Fitting a nanobody to a NIPSNAP domain protein

A protein surface that mixes oily side chains with charged ones poses an awkward problem. Covering the oily parts pays, but burying a charge costs energy unless something replaces the water around it. Our site is such a surface, on a NIPSNAP domain-containing protein from a marine metagenome, and our binder is a 121-residue nanobody. All structures and effects here are computed by comparing predicted complexes, and none is measured.

The target: MIIYTRTIGVHMNRLDEAMAIAKEQASIQKEHSGLDVYVSFQMGGNPRTIRWMTMGEMDKMMEADAKFSADPRYLASLKKMDGVFVDGTMKDEMRYVINQE

The starting nanobody: QVQLVESGGGSVQAGGSLRLSCAASGYTLSNYNVAWFRQAPGKGDERVAVIYPAFGYTNYADSVKGRFTISQDNAKNTVYLQMNSLKPEDTALYYCASSDGFFFAFTDANWGQGTQVTVSS

Backbone model:
């Protein structure tokens, strides 16, 4: 069981656009993986961030990742991110769940 | 300066073997996930092999499964791609990347510059 997160800083004057893009990308990812994708906005910090979080088995996530990354809707959404998110602040993280039975 | 440098490319006859190296400097590669990609002329990028060392997990593209092996030498701060039973369709620019996540099209990976592999009939 793996927890995957992606976090990126948001330009606060573009927050509505950032949230719309984040929800769109989450919907596309869920279509390919069948896993829930939770999108959150940081309640504090500078810059503030949006985070996508999903959890599942490694093989399923790897298979879905290949399809998601090639989806034309996702690729089009990447062009919308320009100027909306803070360059150089994207962080991807994979964590192994240690309290699963 | 952090860097990834590929080496070991070249020309080989079909059925031959090559071993590519992906050497890191300025950081410890074993703390990251590592993937090999290739780009053939007129084709998009293909993820060929990936190693997730913390999970003991490796994965291969169907096109290379059983012929290619990804491995790691922590003492040399290097990841290898052993390529056996090479075919002309394996001709491509091969490059490596490191990341603490998946290898999406839009990712925070650290990328190498690539090494050319040419397989002749």
């Amino acid at each position: 069981m793996i927890i995957y997160t992606r976090t990126i800083g948001v330009h606060m004057n573009r927050l509505d656009e950032a949230m719309a893009i984040a929800k769109e990308q989450a919907s596309i990812q869920k279509e390919h993986s069948g896993l829930d994708v939770y999108v959150s906005f940081q309640m504090g910090g500078n810059p503030r961030t949006i985070r996508w979080m999903t959890m599942g088995e490694m093989d399923k996530m790897m298979e879905a990742d290949a399809k998601f990354s090639a989806d034309p809707r996702y690729l089009a959404s990447l062009k919308k991110m320009d100027g909306v998110f803070v360059d150089g602040t994207m962080k991807d993280e994979m964590r192994y769940v240690i309290n699963q039975e | 300066q952090v860097q990834l440098v590929e080496s070991g490319g070249g020309s080989v006859q079909a059925g031959g073997s090559l071993r590519l190296s992906c050497a890191a400097s300025g950081y410890t590669l074993s703390n990251y996930n590592v993937a090999w990609f290739r780009q053939a002329p007129g084709k998009g990028d293909e993820r060929v092999a990936v190693i997730y060392p913390a999970f003991g997990y490796t994965n291969y593209a169907d096109s290379v499964k059983g012929r290619f092996t990804i491995s790691q030498d922590n003492a040399k701060n290097t990841v290898y791609l052993q390529m056996n039973s090479l075919k002309p369709e394996d001709t491509a620019l091969y490059y490596c990347a490191s990341s603490d996540g998946f290898f999406f099209a839009f990712t925070d990976a650290n990328w190498g510059q690539g090494t050319q592999v040419t397989v002749s009939s």

Numbering runs sequentially along each chain, without an antibody scheme. Each mutant is compared with the working design, the best so far. Initially that is the starting nanobody, which the model cannot place reliably on the target.

With Y52L, F102E and F106I, predicted binding goes down. These remove aromatic rings from the binder's CDR2 and CDR3 loops, but neither version has a trustworthy placement, so contacts cannot tell us why.

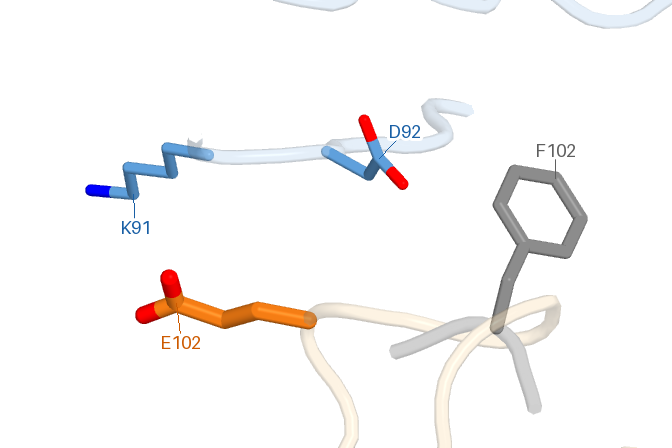
F102E near target Lys91 and Asp92, with the old binder overlaid on the new pose, the old side chain gray, the new one orange and target residues blue. In every panel, a dashed line is a polar contact in that particular model; the text goes by what most predictions agree on, which may be fewer bonds.

Pairing G101R with F103H is a predicted step back from the working design. CDR3 gains a positive charge and trades an oily ring for a polar one, and its position on the target remains uncertain.

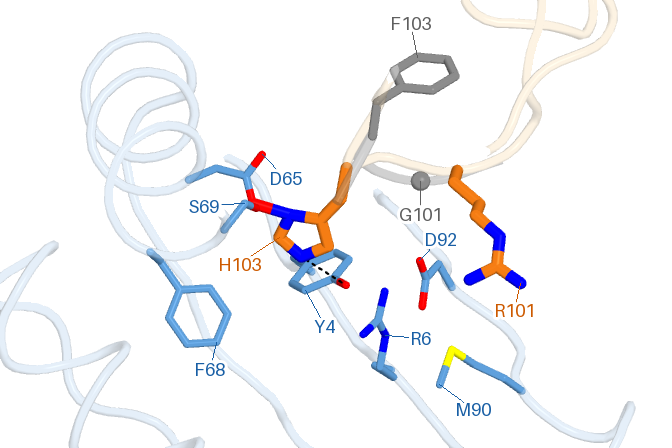
G101R and F103H, with target residues including Tyr4, Arg6, Asp65 and Asp92.

According to the model, F55I with F106W leaves binding about the same. Both positions stay hydrophobic, no convincing complex emerges, and we keep the starting sequence.

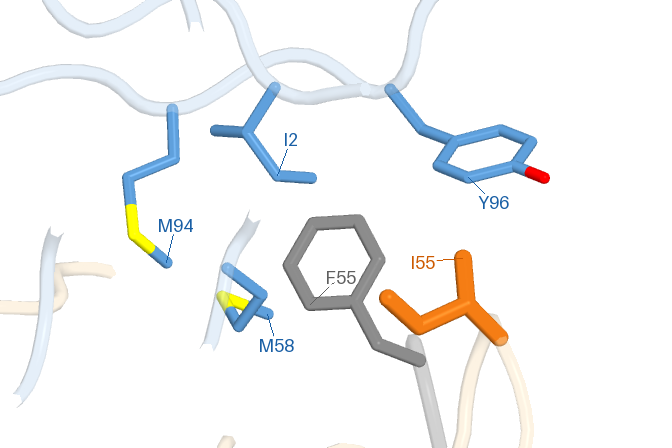
F55I with target Ile2, Met58, Met94 and Tyr96.

Introducing F104V and F106Y lowers predicted affinity. One CDR3 side chain shrinks and another gains a hydroxyl, again with no dependable contacts to interpret.

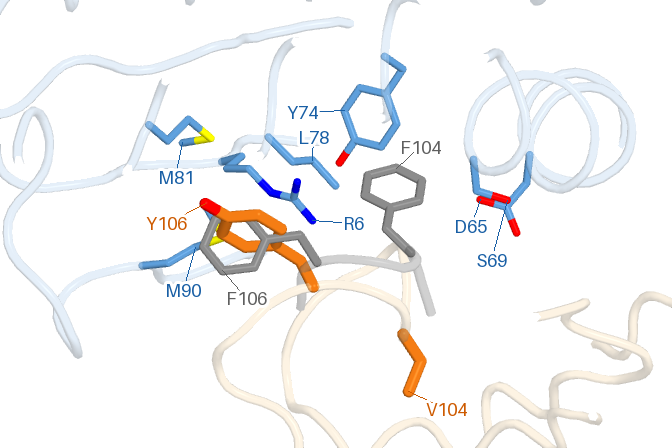
F104V and F106Y, with target residues including Arg6, Asp65, Tyr74 and Met81.

The affinity of the F55L and F104G mutant is expected to stay roughly level. Shedding these two rings is not enough to settle the nanobody on the target.

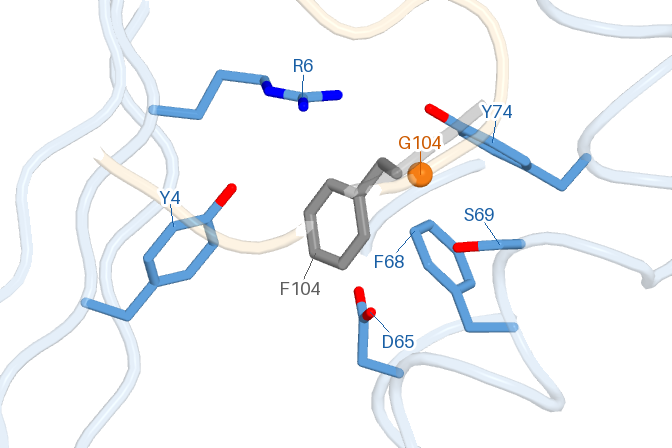
F104G, with target residues including Arg6, Asp65, Phe68 and Tyr74.

Take F55L, G101E and F104G together. They help predicted binding, and the nanobody now docks convincingly. Its Glu101 forms a salt bridge with target Arg6 and lies against Met90 and Asp92. Binder Leu55 rests on target Met58, while the backbone of Gly104 hydrogen-bonds to target Asp65.

Only G101E separates this mutant from the previous one, so the glutamate makes the difference in this background, plausibly by giving Arg6 a partner. All three mutations enter the working design.

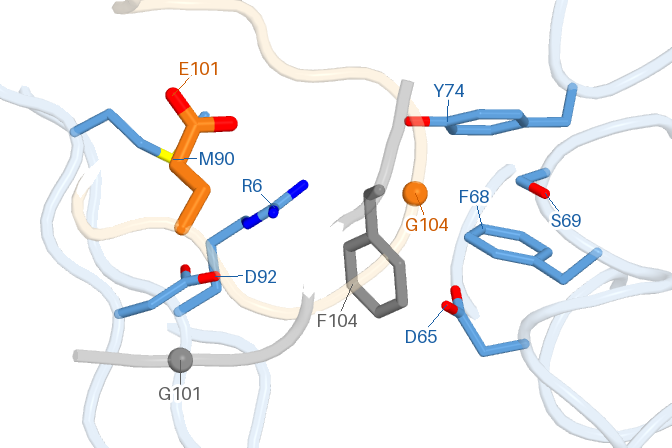
G101E and F104G, with target residues including Arg6, Asp65, Met90 and Asp92.

With Y52T and G104D, predicted binding falls steeply and the docking becomes unreliable. Binder Tyr52 had been covering target Met62, which a small threonine would struggle to do. The new aspartate would also bring negative charge near target Asp65. Either could be responsible.

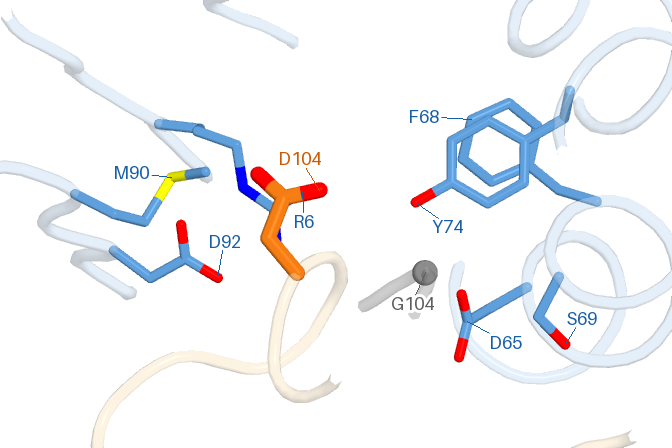
G104D overlaid on the earlier design's pose, with target residues including Arg6, Asp65 and Phe68.

Combining Y57R, T107L and D108Q gives a predicted improvement on the working design. Binder Arg57 gives up the tyrosine's contact with target Met58, but keeps Met62 and forms a salt bridge with Asp59. Leu107 reaches target Met81 as well as Met90, a good match for a greasy side chain. Gln108 hydrogen-bonds to the backbone of target Gly88, Thr89 and Met90, where the aspartate only leaned on Gly88.

Binder Ala105 also gains a backbone hydrogen bond to target Arg6 and contact with Leu78. The credit cannot be divided, and all three mutations are carried forward.

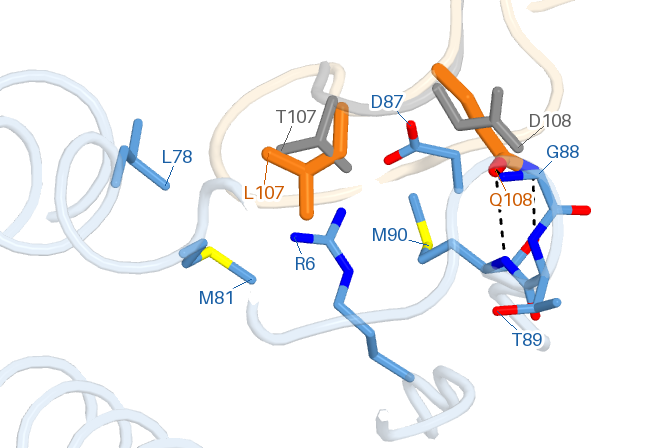
T107L and D108Q, with target residues including Met81, Gly88, Thr89 and Met90.

In the model, L55D with T58H decreases binding. Binder Leu55 had been lying against target Met58 and Met94, whereas aspartate holds no lasting contact, probably because a carboxylate prefers water to methionine. His58, like the threonine before it, only grazes target Met62. Binder Arg57 and Phe103 pick up contact with target Met58, but Ala105 loses its links to Arg6 and Leu78.

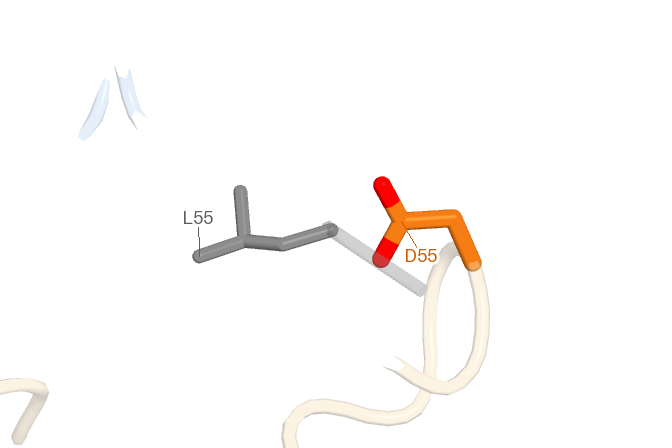
L55D, with the old binder overlaid on the new pose and no target residue close enough to draw.

Introducing R57V, F102N and F103L sharply lowers predicted affinity and leaves no reliable docking. Valine cannot make the salt bridge to target Asp59. Binder Phe102 had covered target Met94, with its backbone bonded to Asp92. Phe103 had nestled among target Tyr4, Met61, Met62, Asp65 and Met94, with its backbone bonded to Arg6. Smaller side chains plausibly leave that surface underfilled.

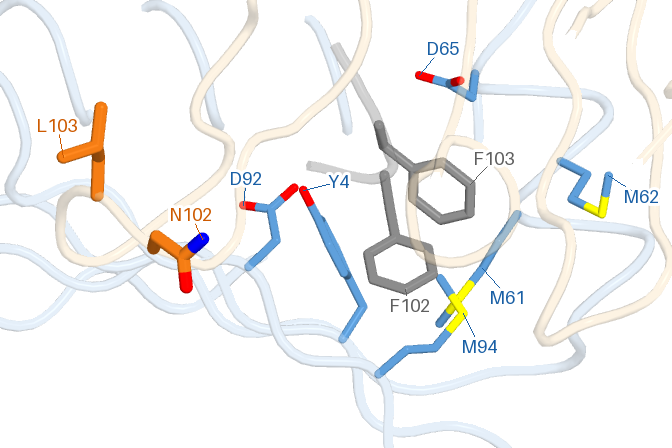
F102N and F103L overlaid on the earlier design's pose, with target residues including Tyr4, Met61, Asp92 and Met94.

The affinity of the N31D and A54S mutant is expected to rise above the working design's. Neither position, in CDR1 and CDR2 respectively, keeps steady contact with the target before or after, so the contacts do not explain the gain. Both mutations are kept.

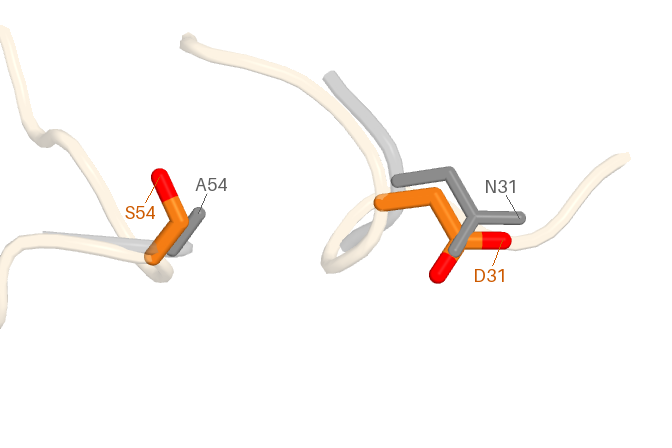
N31D and A54S, with no target residue close enough to draw.

Consider E101Q, L107I and Q108D. They hardly change predicted binding. Binder Gln101 loses the salt bridge to target Arg6 but stays against Met90 and Asp92. Ile107 touches the same methionines as leucine, and Asp108 keeps the hydrogen bonds to the target's loop backbone while lying less closely against Met90.

Elsewhere, binder Phe103 gains a backbone hydrogen bond to target Tyr4, and binder Asp62 loses a salt bridge to target Lys67. The Arg6 bridge thus seems dispensable in this combination. The working design stays as it is.

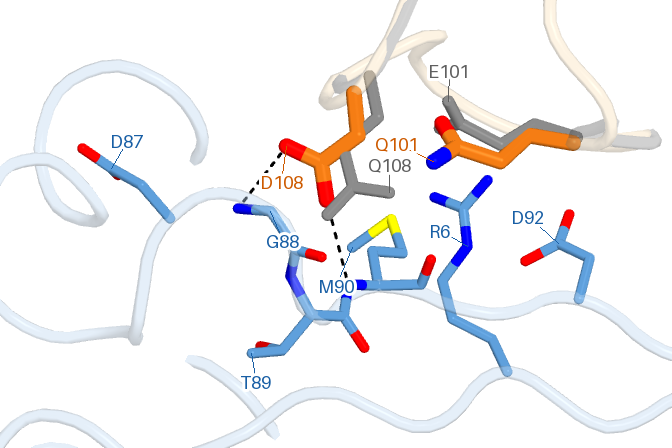
E101Q and Q108D, with target residues including Arg6, Gly88, Thr89 and Met90.

With L55T and F103Y, predicted binding drops a long way, and the model no longer places the binder with confidence. Threonine offers target Met58 and Met94 less oily surface than leucine does, and tyrosine adds a hydroxyl to a ring in largely hydrophobic surroundings. Either change might upset the fit.

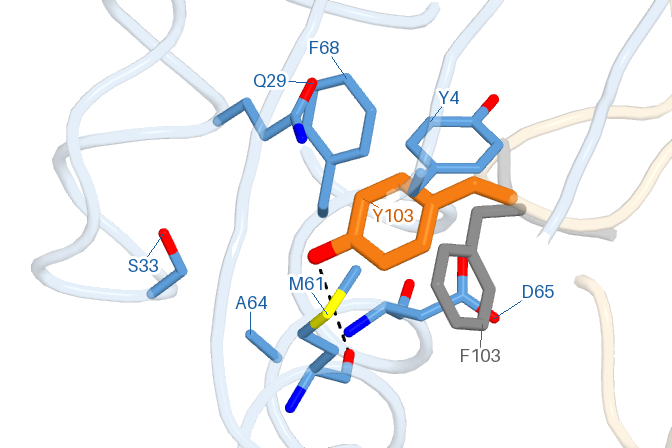
F103Y, with target residues including Tyr4, Met61, Asp65 and Phe68.

Pairing E101K with F103W is a large predicted setback. Binder Lys101 still touches target Met90 and Asp92, but a positive side chain cannot pair with Arg6. Trp103 keeps the phenylalanine's contacts, though its bulk may shift the binder. Further off, binder Asn59, Asp62 and Ala105 lose their polar links to target Met62, Lys67 and Arg6 respectively, while Leu107 gains contact with Leu78.

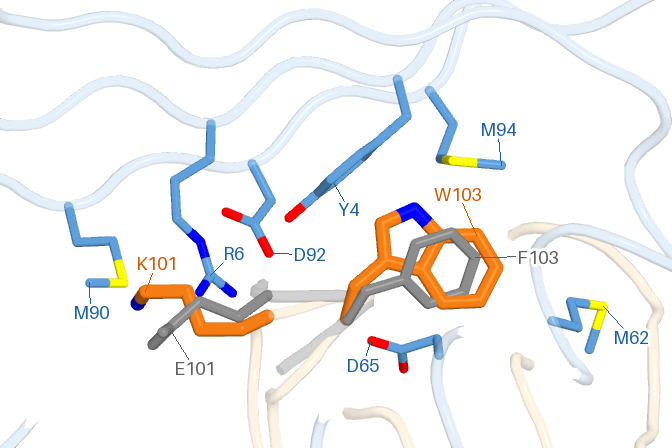
E101K and F103W, with target residues including Tyr4, Arg6, Asp92 and Met94.

According to the model, D100G with E101Q greatly decreases binding. Binder position 100 only brushes target Asp92 either way, and Gln101 again lacks the Arg6 bridge. Binder Asn59 and Asp62 lose their polar links, and Ala105 slips off target Leu78. Since E101Q was tolerated earlier, glycine may be loosening CDR3, although the earlier companion mutations could have masked a cost.

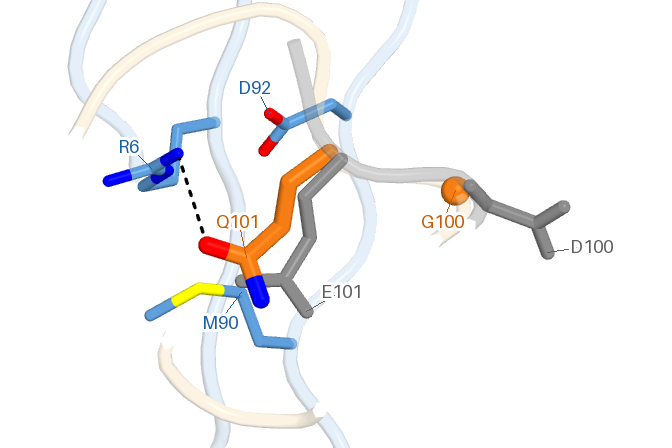
D100G and E101Q with target Arg6, Met90 and Asp92.

Introducing D100H and A105M raises predicted affinity. Binder Met105 keeps alanine's contacts with target Tyr74 and Leu78 and extends to Leu75. Its backbone still hydrogen-bonds to Tyr74, though no longer to Arg6. His100 remains marginal to the interface, but removes a negative charge near target Asp92. Fuller coverage of the oily helix is a plausible explanation, though neither mutation is tested alone. Both join the working design.

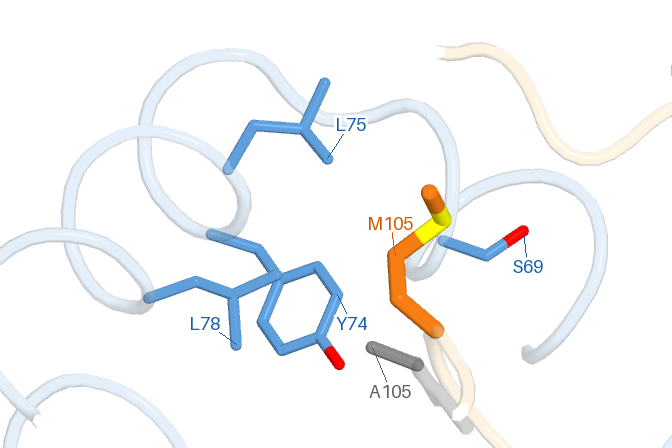
A105M with target Ser69, Tyr74, Leu75 and Leu78.

The affinity of the L55V, R57V and G104K mutant is expected to sink far below the working design's. Binder Val55 loses target Met94 and scarcely reaches Met58. Val57 retains Met62 but gives up the Asp59 salt bridge. Lys104 keeps the backbone bond to target Asp65 and adds contact with Phe68 and Arg6, but puts its positive charge beside that arginine's, which is probably repulsive.

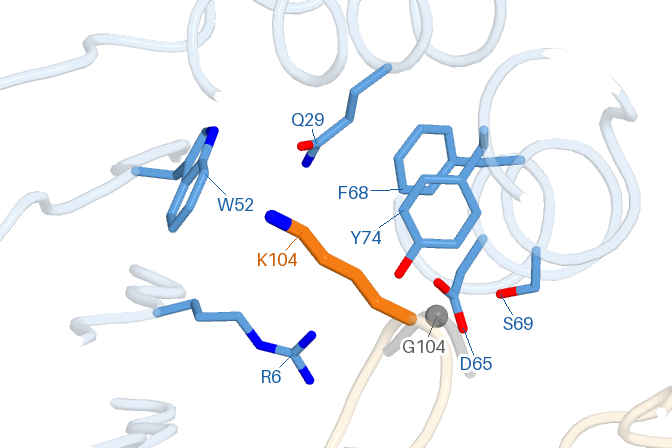
G104K, with target residues including Arg6, Asp65, Phe68 and Tyr74.

The best design overall is therefore the one completed by D100H and A105M, which also carries N31D, A54S, F55L, Y57R, G101E, F104G, T107L and D108Q. It is predicted to bind far better than the start, with a confidently modelled interface.

Its sequence: QVQLVESGGGSVQAGGSLRLSCAASGYTLSDYNVAWFRQAPGKGDERVAVIYPSLGRTNYADSVKGRFTISQDNAKNTVYLQMNSLKPEDTALYYCASSHEFFGMFLQANWGQGTQVTVSS

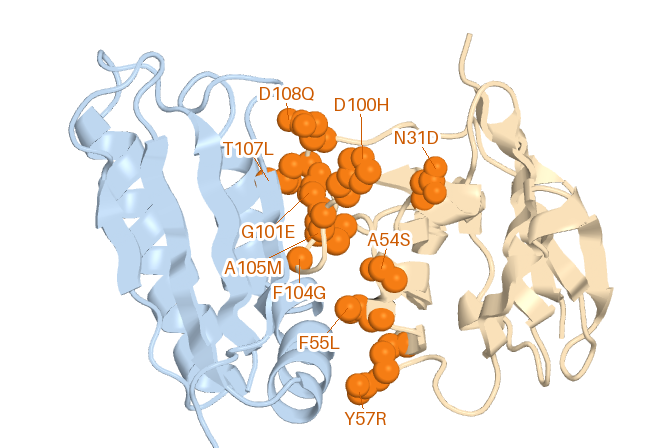
The final complex, with the target pale blue, the binder pale orange and side chains that differ from the start as orange spheres.

What does this target want? The predictions favor hydrophobic side chains over its methionines and leucines. In CDR3, that means Phe102 on target Met94, Phe103 among Tyr4, Met61 and Met62, Met105 against Tyr74, Leu75 and Leu78, and leucine or isoleucine at 107 over Met81 and Met90. In CDR2, it means Tyr52 on target Met62 and Leu55 across Met58 and Met94.

They also favor matched polar partners: binder Glu101 for target Arg6, Arg57 for Asp59, and glutamine or aspartate at 108 for the backbone from Gly88 to Met90. Glycine suits position 104, where the backbone does the bonding. Unchanged binder residues contribute too, with Arg47 pairing with target Asp65, Asp62 with Lys67, and Asn59 bonding to the Met62 backbone.

The predictions disfavor positive charge at binder position 101, either charge at 104, short or polar side chains at 55, valine at 57, glycine at 100, and every replacement tried for Phe103. These mutations all came with others, so each warning is an inference from the combinations in which it appeared.